# An antibody Fv against a Sphingomonas S4 domain protein

The starting design is an antibody Fv that sits across strands, loops and a helix of an RNA-binding S4 domain-containing protein from Sphingomonas. All structures and binding outcomes here are computational estimates, and none has been measured.

Target: MSETIRIDKFLWFIRLARTRGLAQDIVAAGRMRVTGRIVERAHTAVRVGDVLTFPMHGRVRVIRVEMIPTRRGPAVEARACYTDLSPAPVPEGDHRDADLNGQA

Starting design: VH: QVQLQESGPGLVKPSETLSLTCTVSGFSVSSYLLHWVRQAPGKGLEWLGVIDINGKTRYNTPFTSRLTISVDTSKNQFSLKLSSVTAADTAVYYCARKDNGALDHWGQGTLVTVSS VL: EIVLTQSPDFQSVTPKEKVTITCRASQSVRYSLHWYQQKPDQSPKLLIKHISQLQSGIPSRFSGSGSGTDFTLTINSLEAEDAATYYCQQDMNGRYTFGQGTKLEIK

This is the structural model for those sequences.
Amino acid sequence: MSETIRIDKFLWFIRLARTRGLAQDIVAAGRMRVTGRIVERAHTAVRVGDVLTFPMHGRVRVIRVEMIPTRRGPAVEARACYTDLSPAPVPEGDHRDADLNGQA
Amino acid sequence: QVQLQESGPGLVKPSETLSLTCTVSGFSVSSYLLHWVRQAPGKGLEWLGVIDINGKTRYNTPFTSRLTISVDTSKNQFSLKLSSVTAADTAVYYCARKDNGALDHWGQGTLVTVSS
Amino acid sequence: EIVLTQSPDFQSVTPKEKVTITCRASQSVRYSLHWYQQKPDQSPKLLIKHISQLQSGIPSRFSGSGSGTDFTLTINSLEAEDAATYYCQQDMNGRYTFGQGTKLEIK
């Protein structure tokens, strides 16, 4: 039961968002999915095994949650919390944000 | 230079506790998710459990009541204890590290025989 | 529990031929499927992670494909050194299971 964390805290703790405000903005943009479902609220629960898909800085990030962090620690701790499944960066603006959610 | 090595008694009596230690080098136990996997002679691989960098564990369901995985950061080691063993627990035991997805580094394995 | 069923259990194959090993999951594992090679008296070795991502140092004759519940490991132009047991493994929801293994022998 208590093995969850708010999605905005998660993104901030794992250093995928530099600030808590950016984490909240990513969620508020409405283009994030957790295991295929669109996330609308910053307090959405994240648990081990969830797949998060979201646009960031012109690219689509896809990550799988490996553990629940308890703090914003060093980069090596942050990387232990997720597996990066993201596609290679797209050099131009042909990236499509919502259409990449949940795709293989 | 990443290495994991299992150590512990190769023979354990029925009903006693099997205790193994994995000593790692080339990385810190506090930075990776760490796993135990076993393989009975002539059989396939069986996942036992994982410990995360905060000491939180997840165990394979049949072992939930008997299995303890722990970490000692000062010695750069993590350990397995399996209580109330029977002959069915005879296996090669592997420790393994998860890095960016899957179990990318494994120890050599150590055979533990449960016998009178 | 997510059960992985491999096919075949055993296959005797001729060098230079193409080998296909399948892994079927009892429910969707999305991207969370990986392949390992285990030679006699050795530890498992990671070959492919997340369906199709070939690991550094693994020959390009190995490839993986599939989605959802049906996955395939392919060895193009089999080499004698590829004689081993192959396992698929899933970690959907942070819990791990392995297929029962596929043993390949070289004729």

Numbering is sequential along each chain, with binder residues marked VH or VL. VH L33, D52 and I53 gather around target M67, while VH S31 rests on target V76 and VH K56 forms a salt bridge with target E3. Target R64 pairs with VL D91 and target E66 with VH K98, although each of these binder residues also lies near the target residue of its own charge. The backbone of VH G101 hydrogen-bonds to target R64 and T83, and VL Y31 and H50 cover target L85.

## The heavy-chain loops and the target helix

The mutant VH S31R/G101F ranks worse than the starting design, which remains the running best. Both changes enlarge small residues, one lying against target V76 and the other bringing its backbone up to target R64 and T83. Crowding is a plausible cause, but the mutant cannot be placed reliably, so its contacts are unknown.

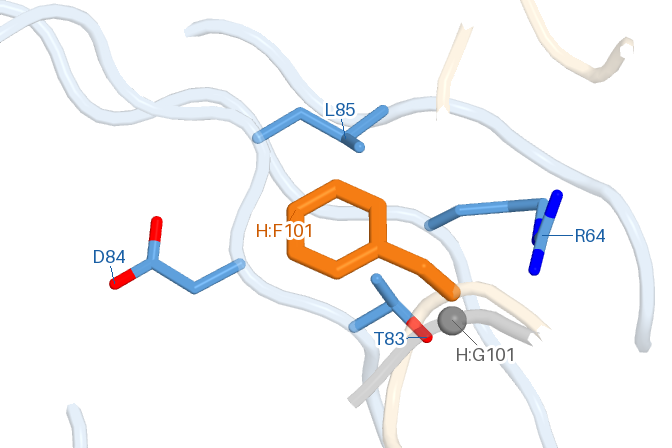
VH G101F overlaid on the earlier pose near target R64, T83, D84 and L85, with the old side chain gray, the new one orange and target residues blue. Each close-up shows one of several predicted models, with close polar atoms joined by dashes; the text follows the consensus of the predictions, so the two can differ.

VH S31D/D52L is strongly disfavored by the calculation. The original residues touch target V76 and M67 respectively, and no dependable arrangement emerges for their replacements. Leucine might seem a natural neighbor for methionine, but it removes a polar group from CDR-H2, and the new aspartate may be repelled by target E77. Either change could be responsible.

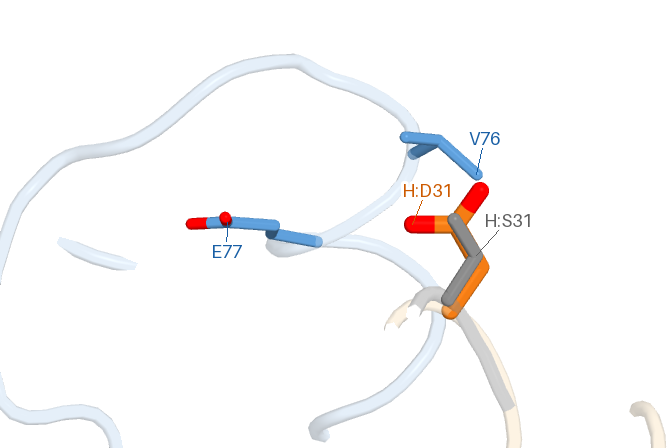
VH S31D overlaid on the earlier pose beside target V76 and E77.

## The light-chain edge around target L85

With VH I53P/VL Y31A, the ranking is about the same, and neither change is kept. Proline retains the contact with target M67 but loses the isoleucine's reach to target E77 and A80. Alanine only grazes target L85, giving up the tyrosine's packing against target Q103 and A104 and its hydrogen bond to the latter's backbone.

The Fv also shifts. VH Y32 meets target V76, VH R58 forms a salt bridge with target E66, and VH K98 trades its closeness to target R64 for a hydrogen bond to target T83. Meanwhile VH L33 leaves target M67 and VH K56 stops packing against target E3. These gains and losses may roughly cancel.

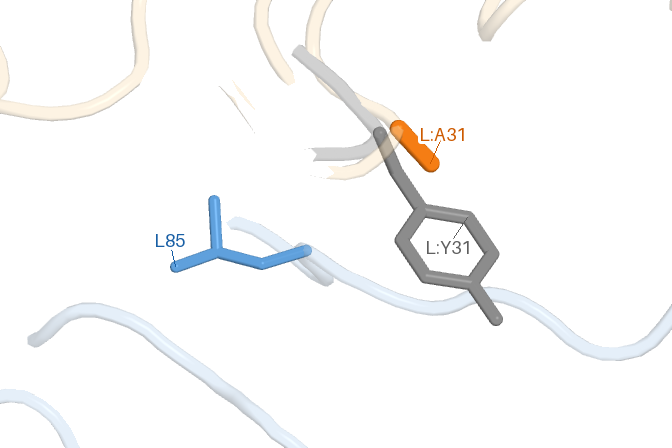
VL Y31A beside target L85, with the old binder overlaid on the new pose.

VL Y31I/H50R is expected to hurt badly. It replaces both rings that lie against target L85, and the prediction does not settle on a binding position. Isoleucine cannot supply the tyrosine's side-chain hydrogen bond, and arginine may bring unwelcome positive charge toward target R64.

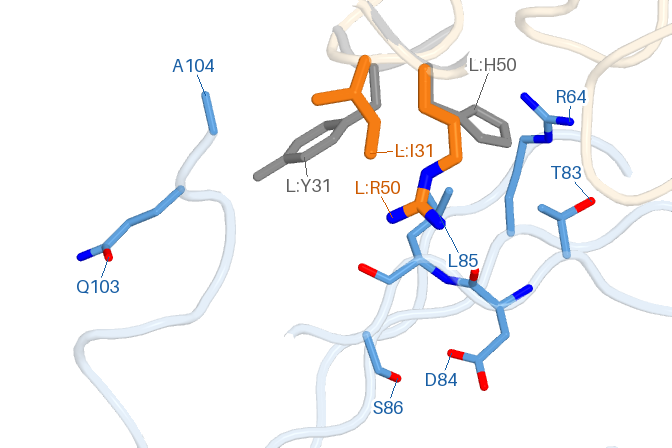
VL Y31I/H50R overlaid on the earlier pose near target R64, L85, Q103 and A104.

VH N100V/VL Y31I ranks far worse. VH N100 only brushes target T83 and D84, whereas VL Y31 provides packing and a hydrogen bond; where their replacements sit is uncertain. VL Y31I is common to this mutant and the previous one, which casts suspicion on it, but it is never tested alone.

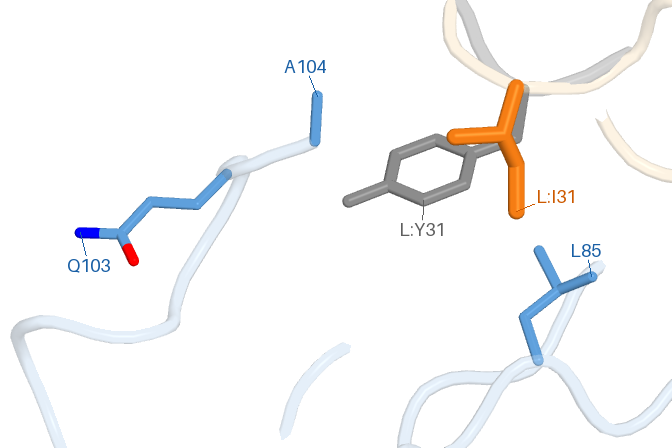
VL Y31I overlaid on the earlier pose beside target L85, Q103 and A104.

## CDR-H2 and the charged pair on the target

VH D52E/VL S28T ranks far better and becomes the running best, carrying both changes forward. Glutamate lies against target M67 as aspartate did, and now comes close to the like charge of target E3. Neither serine nor threonine at VL 28 keeps a steady contact with the target. The contacts do not explain this large gain.

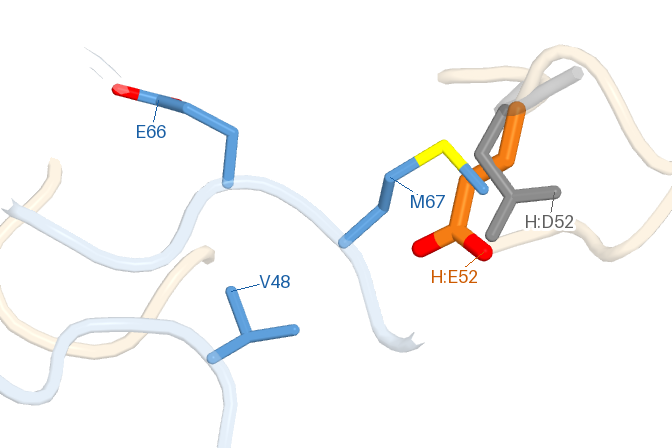
VH D52E with target V48, E66 and M67.

The calculation strongly disfavors VH R58K/VL Y31R. In the running best, VH R58 skims target V48 and E66, and VL Y31 now makes only glancing contact with target L100, N101 and Q103. Such light contacts do little to explain the drop, and the mutant's own placement is too uncertain to interpret.

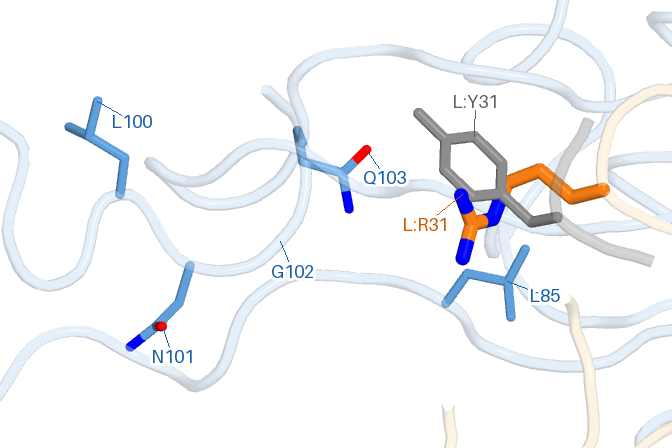
VL Y31R with target L85, L100, N101 and Q103.

VH E52D/K98F is expected to help, and it becomes the running best. VH 52 returns to aspartate, still against target M67, so the changes carried forward are VH K98F and VL S28T. The lysine had a salt bridge to target E66 but sat near positive target R64; phenylalanine instead lies against target E66 without any charge. Relief of repulsion, together with packing along the glutamate's carbon chain, may outweigh the lost salt bridge, although the accompanying reversion prevents a clean assignment of credit.

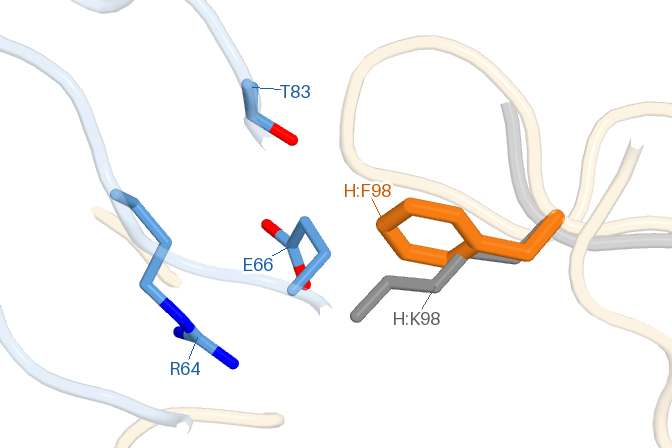
VH K98F with target R64, E66 and T83.

## The surface from target M67 to L85

VH L33R/VL H50Y ranks far below the running best. The leucine lies over target E66 and M67, the histidine over target L85, and the mutant has no trustworthy placement. Arginine could in principle pair with the glutamate, but it may fit poorly in a site shared with methionine. Tyrosine may also need more room than histidine has.

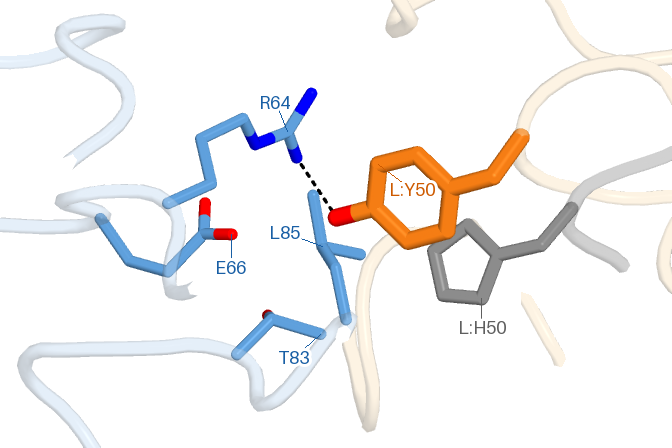
VL H50Y with target R64, E66, T83 and L85.

VH R58N/G101L is expected to hurt considerably. VH R58 now rests against target V48, which the shorter asparagine may not reach, and the VH G101 backbone hydrogen-bonds to target T83. The new contacts cannot be read with confidence. Both mutants that enlarge this glycine rank lower, suggesting limited space or a need for its flexible backbone, though each carries another change.

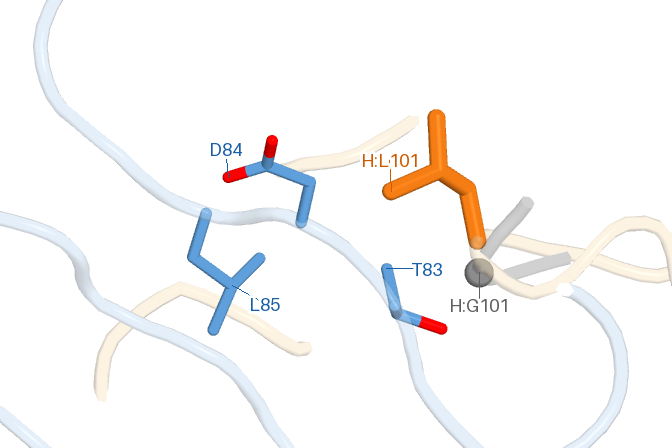
VH G101L overlaid on the earlier pose beside target T83, D84 and L85.

For VH I53L/K56D, the ranking is far worse. Beforehand, the isoleucine spans target M67, E77 and A80, and the lysine just reaches target E3. The mutant docks differently: VH L53 lies against target T53 and V60 with a backbone hydrogen bond to target R31, and VH D56 grazes target G58. Altered branching or the charge reversal near target E3 may make the original site less attractive.

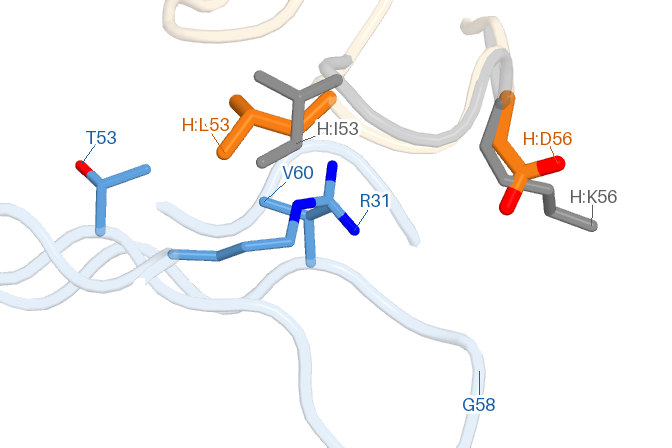
VH I53L/K56D with target R31, T53, G58 and V60, the old binder overlaid on the new pose.

## The heavy chain over target E66 and M67

VH F98T/N100S is heavily disfavored by the calculation. It removes the ring from target E66 and shortens a residue in faint contact with target T83, leaving no reliable model of the complex. Threonine probably cannot cover the surface that phenylalanine does, although the serine may contribute too.

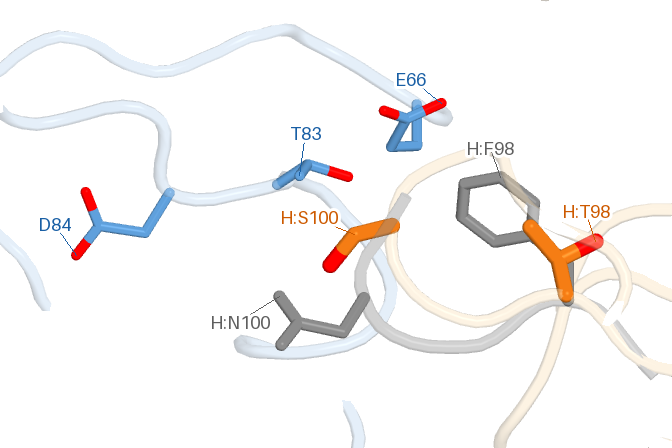
VH F98T/N100S overlaid on the earlier pose near target E66, T83 and D84.

The mutant VH L33Y/R58S ranks much worse. Tyrosine may crowd the space that leucine fills against target E66 and M67, while serine is probably too short to replace arginine against target V48. Both ideas rest on the old contacts, since the new arrangement is unresolved.

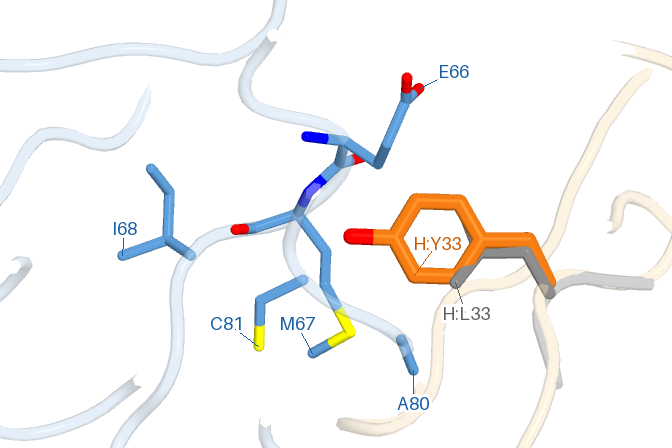
VH L33Y overlaid on the earlier pose near target E66, M67, I68 and A80.

VH N54Q/F98N is expected to hurt a great deal. The running best holds VH N54 against target M67 and VH F98 against target E66, and the mutant finds no convincing position. Even one extra methylene could disturb the fit at VH 54, and a small amide at VH 98 would offer less packing surface than the ring.

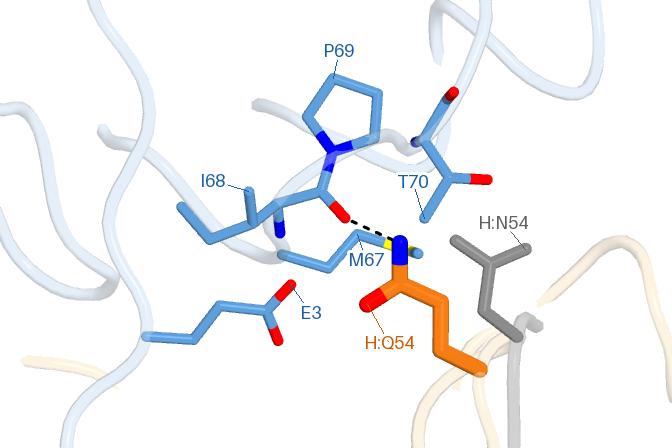
VH N54Q with target E3, M67, I68, P69 and T70.

VH F98K/VL Y31A ranks far worse. Lysine regains its salt bridge with target E66 along with its closeness to target R64, and the backbone hydrogen bond from VL M92 to that arginine disappears. Alanine loses the tyrosine's faint contact with target L85. Because VL Y31A was part of an earlier neutral mutant, the lysine is the likelier cause, though that comparison involves a different background and pose.

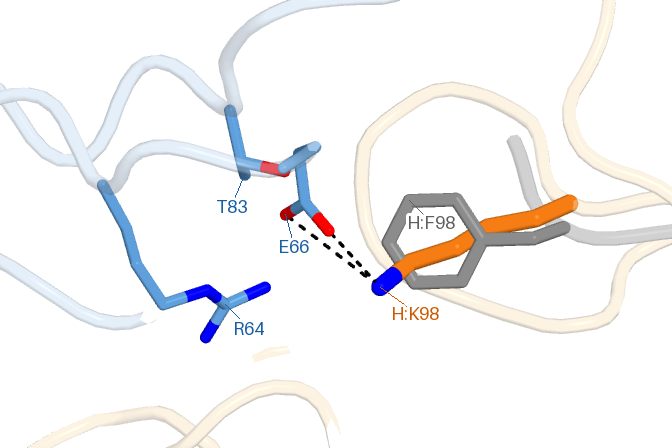
VH F98K with target R64, E66 and T83.

The calculation strongly disfavors VH N54D/F98R. Charges replace the neutral side chains against target M67 and E66, and the resulting contacts are uncertain. Arginine might face the same conflict with target R64 as lysine, while aspartate adds negative charge near VH D52 and target E3.

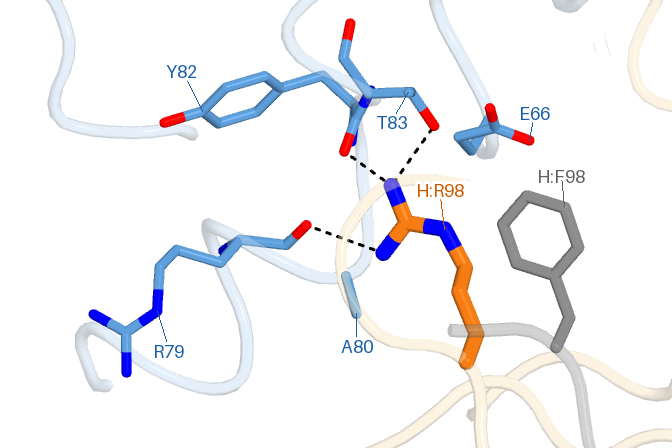
VH F98R with target E66, R79, A80, Y82 and T83.

## The whole interface

The best design overall carries VH K98F/VL S28T. It ranks far better than the start, and its interface is predicted with moderate confidence.

Final design: VH: QVQLQESGPGLVKPSETLSLTCTVSGFSVSSYLLHWVRQAPGKGLEWLGVIDINGKTRYNTPFTSRLTISVDTSKNQFSLKLSSVTAADTAVYYCARFDNGALDHWGQGTLVTVSS VL: EIVLTQSPDFQSVTPKEKVTITCRASQTVRYSLHWYQQKPDQSPKLLIKHISQLQSGIPSRFSGSGSGTDFTLTINSLEAEDAATYYCQQDMNGRYTFGQGTKLEIK

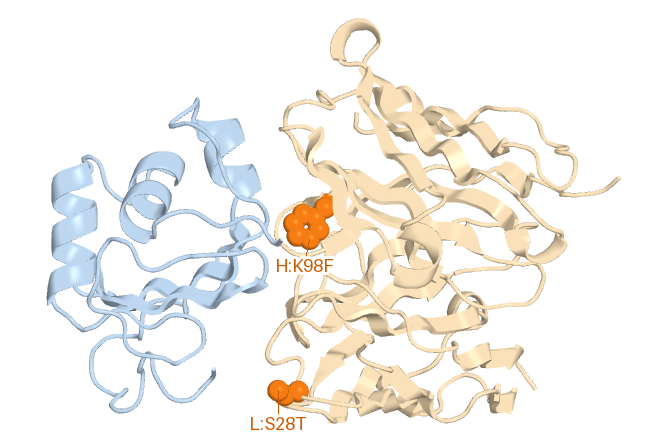
The final complex, with the target pale blue, the binder pale orange and the side chains of VH K98F and VL S28T as orange spheres.

The predictions favor a binder that surrounds target M67 with the aliphatic VH L33 and I53 and a polar rim of VH N54 and an acid at VH 52, where both aspartate and glutamate appear in improved designs. Against target E66, they prefer phenylalanine at VH 98: designs with lysine, arginine, threonine or asparagine there all rank lower. Target R64 is held by a salt bridge from VL D91 and hydrogen bonds from VL S32 and the backbones of VL D91 and M92. Around this center, VH G101 brings its backbone to target T83, the long VH R58 reaches target V48, and the VL H50 ring covers target L85. VL T28 is retained without an evident contact role.

Every mutant pairs its changes, so these preferences remain inferences. On that footing, the predictions favor avoiding bulk at VH 31, 33 and 101 and at VL 50, shorter side chains at VH 58, and added negative charge near target E3 or E77. They also argue against a positive residue at VH 98, where a salt bridge to target E66 can come with repulsion from target R64.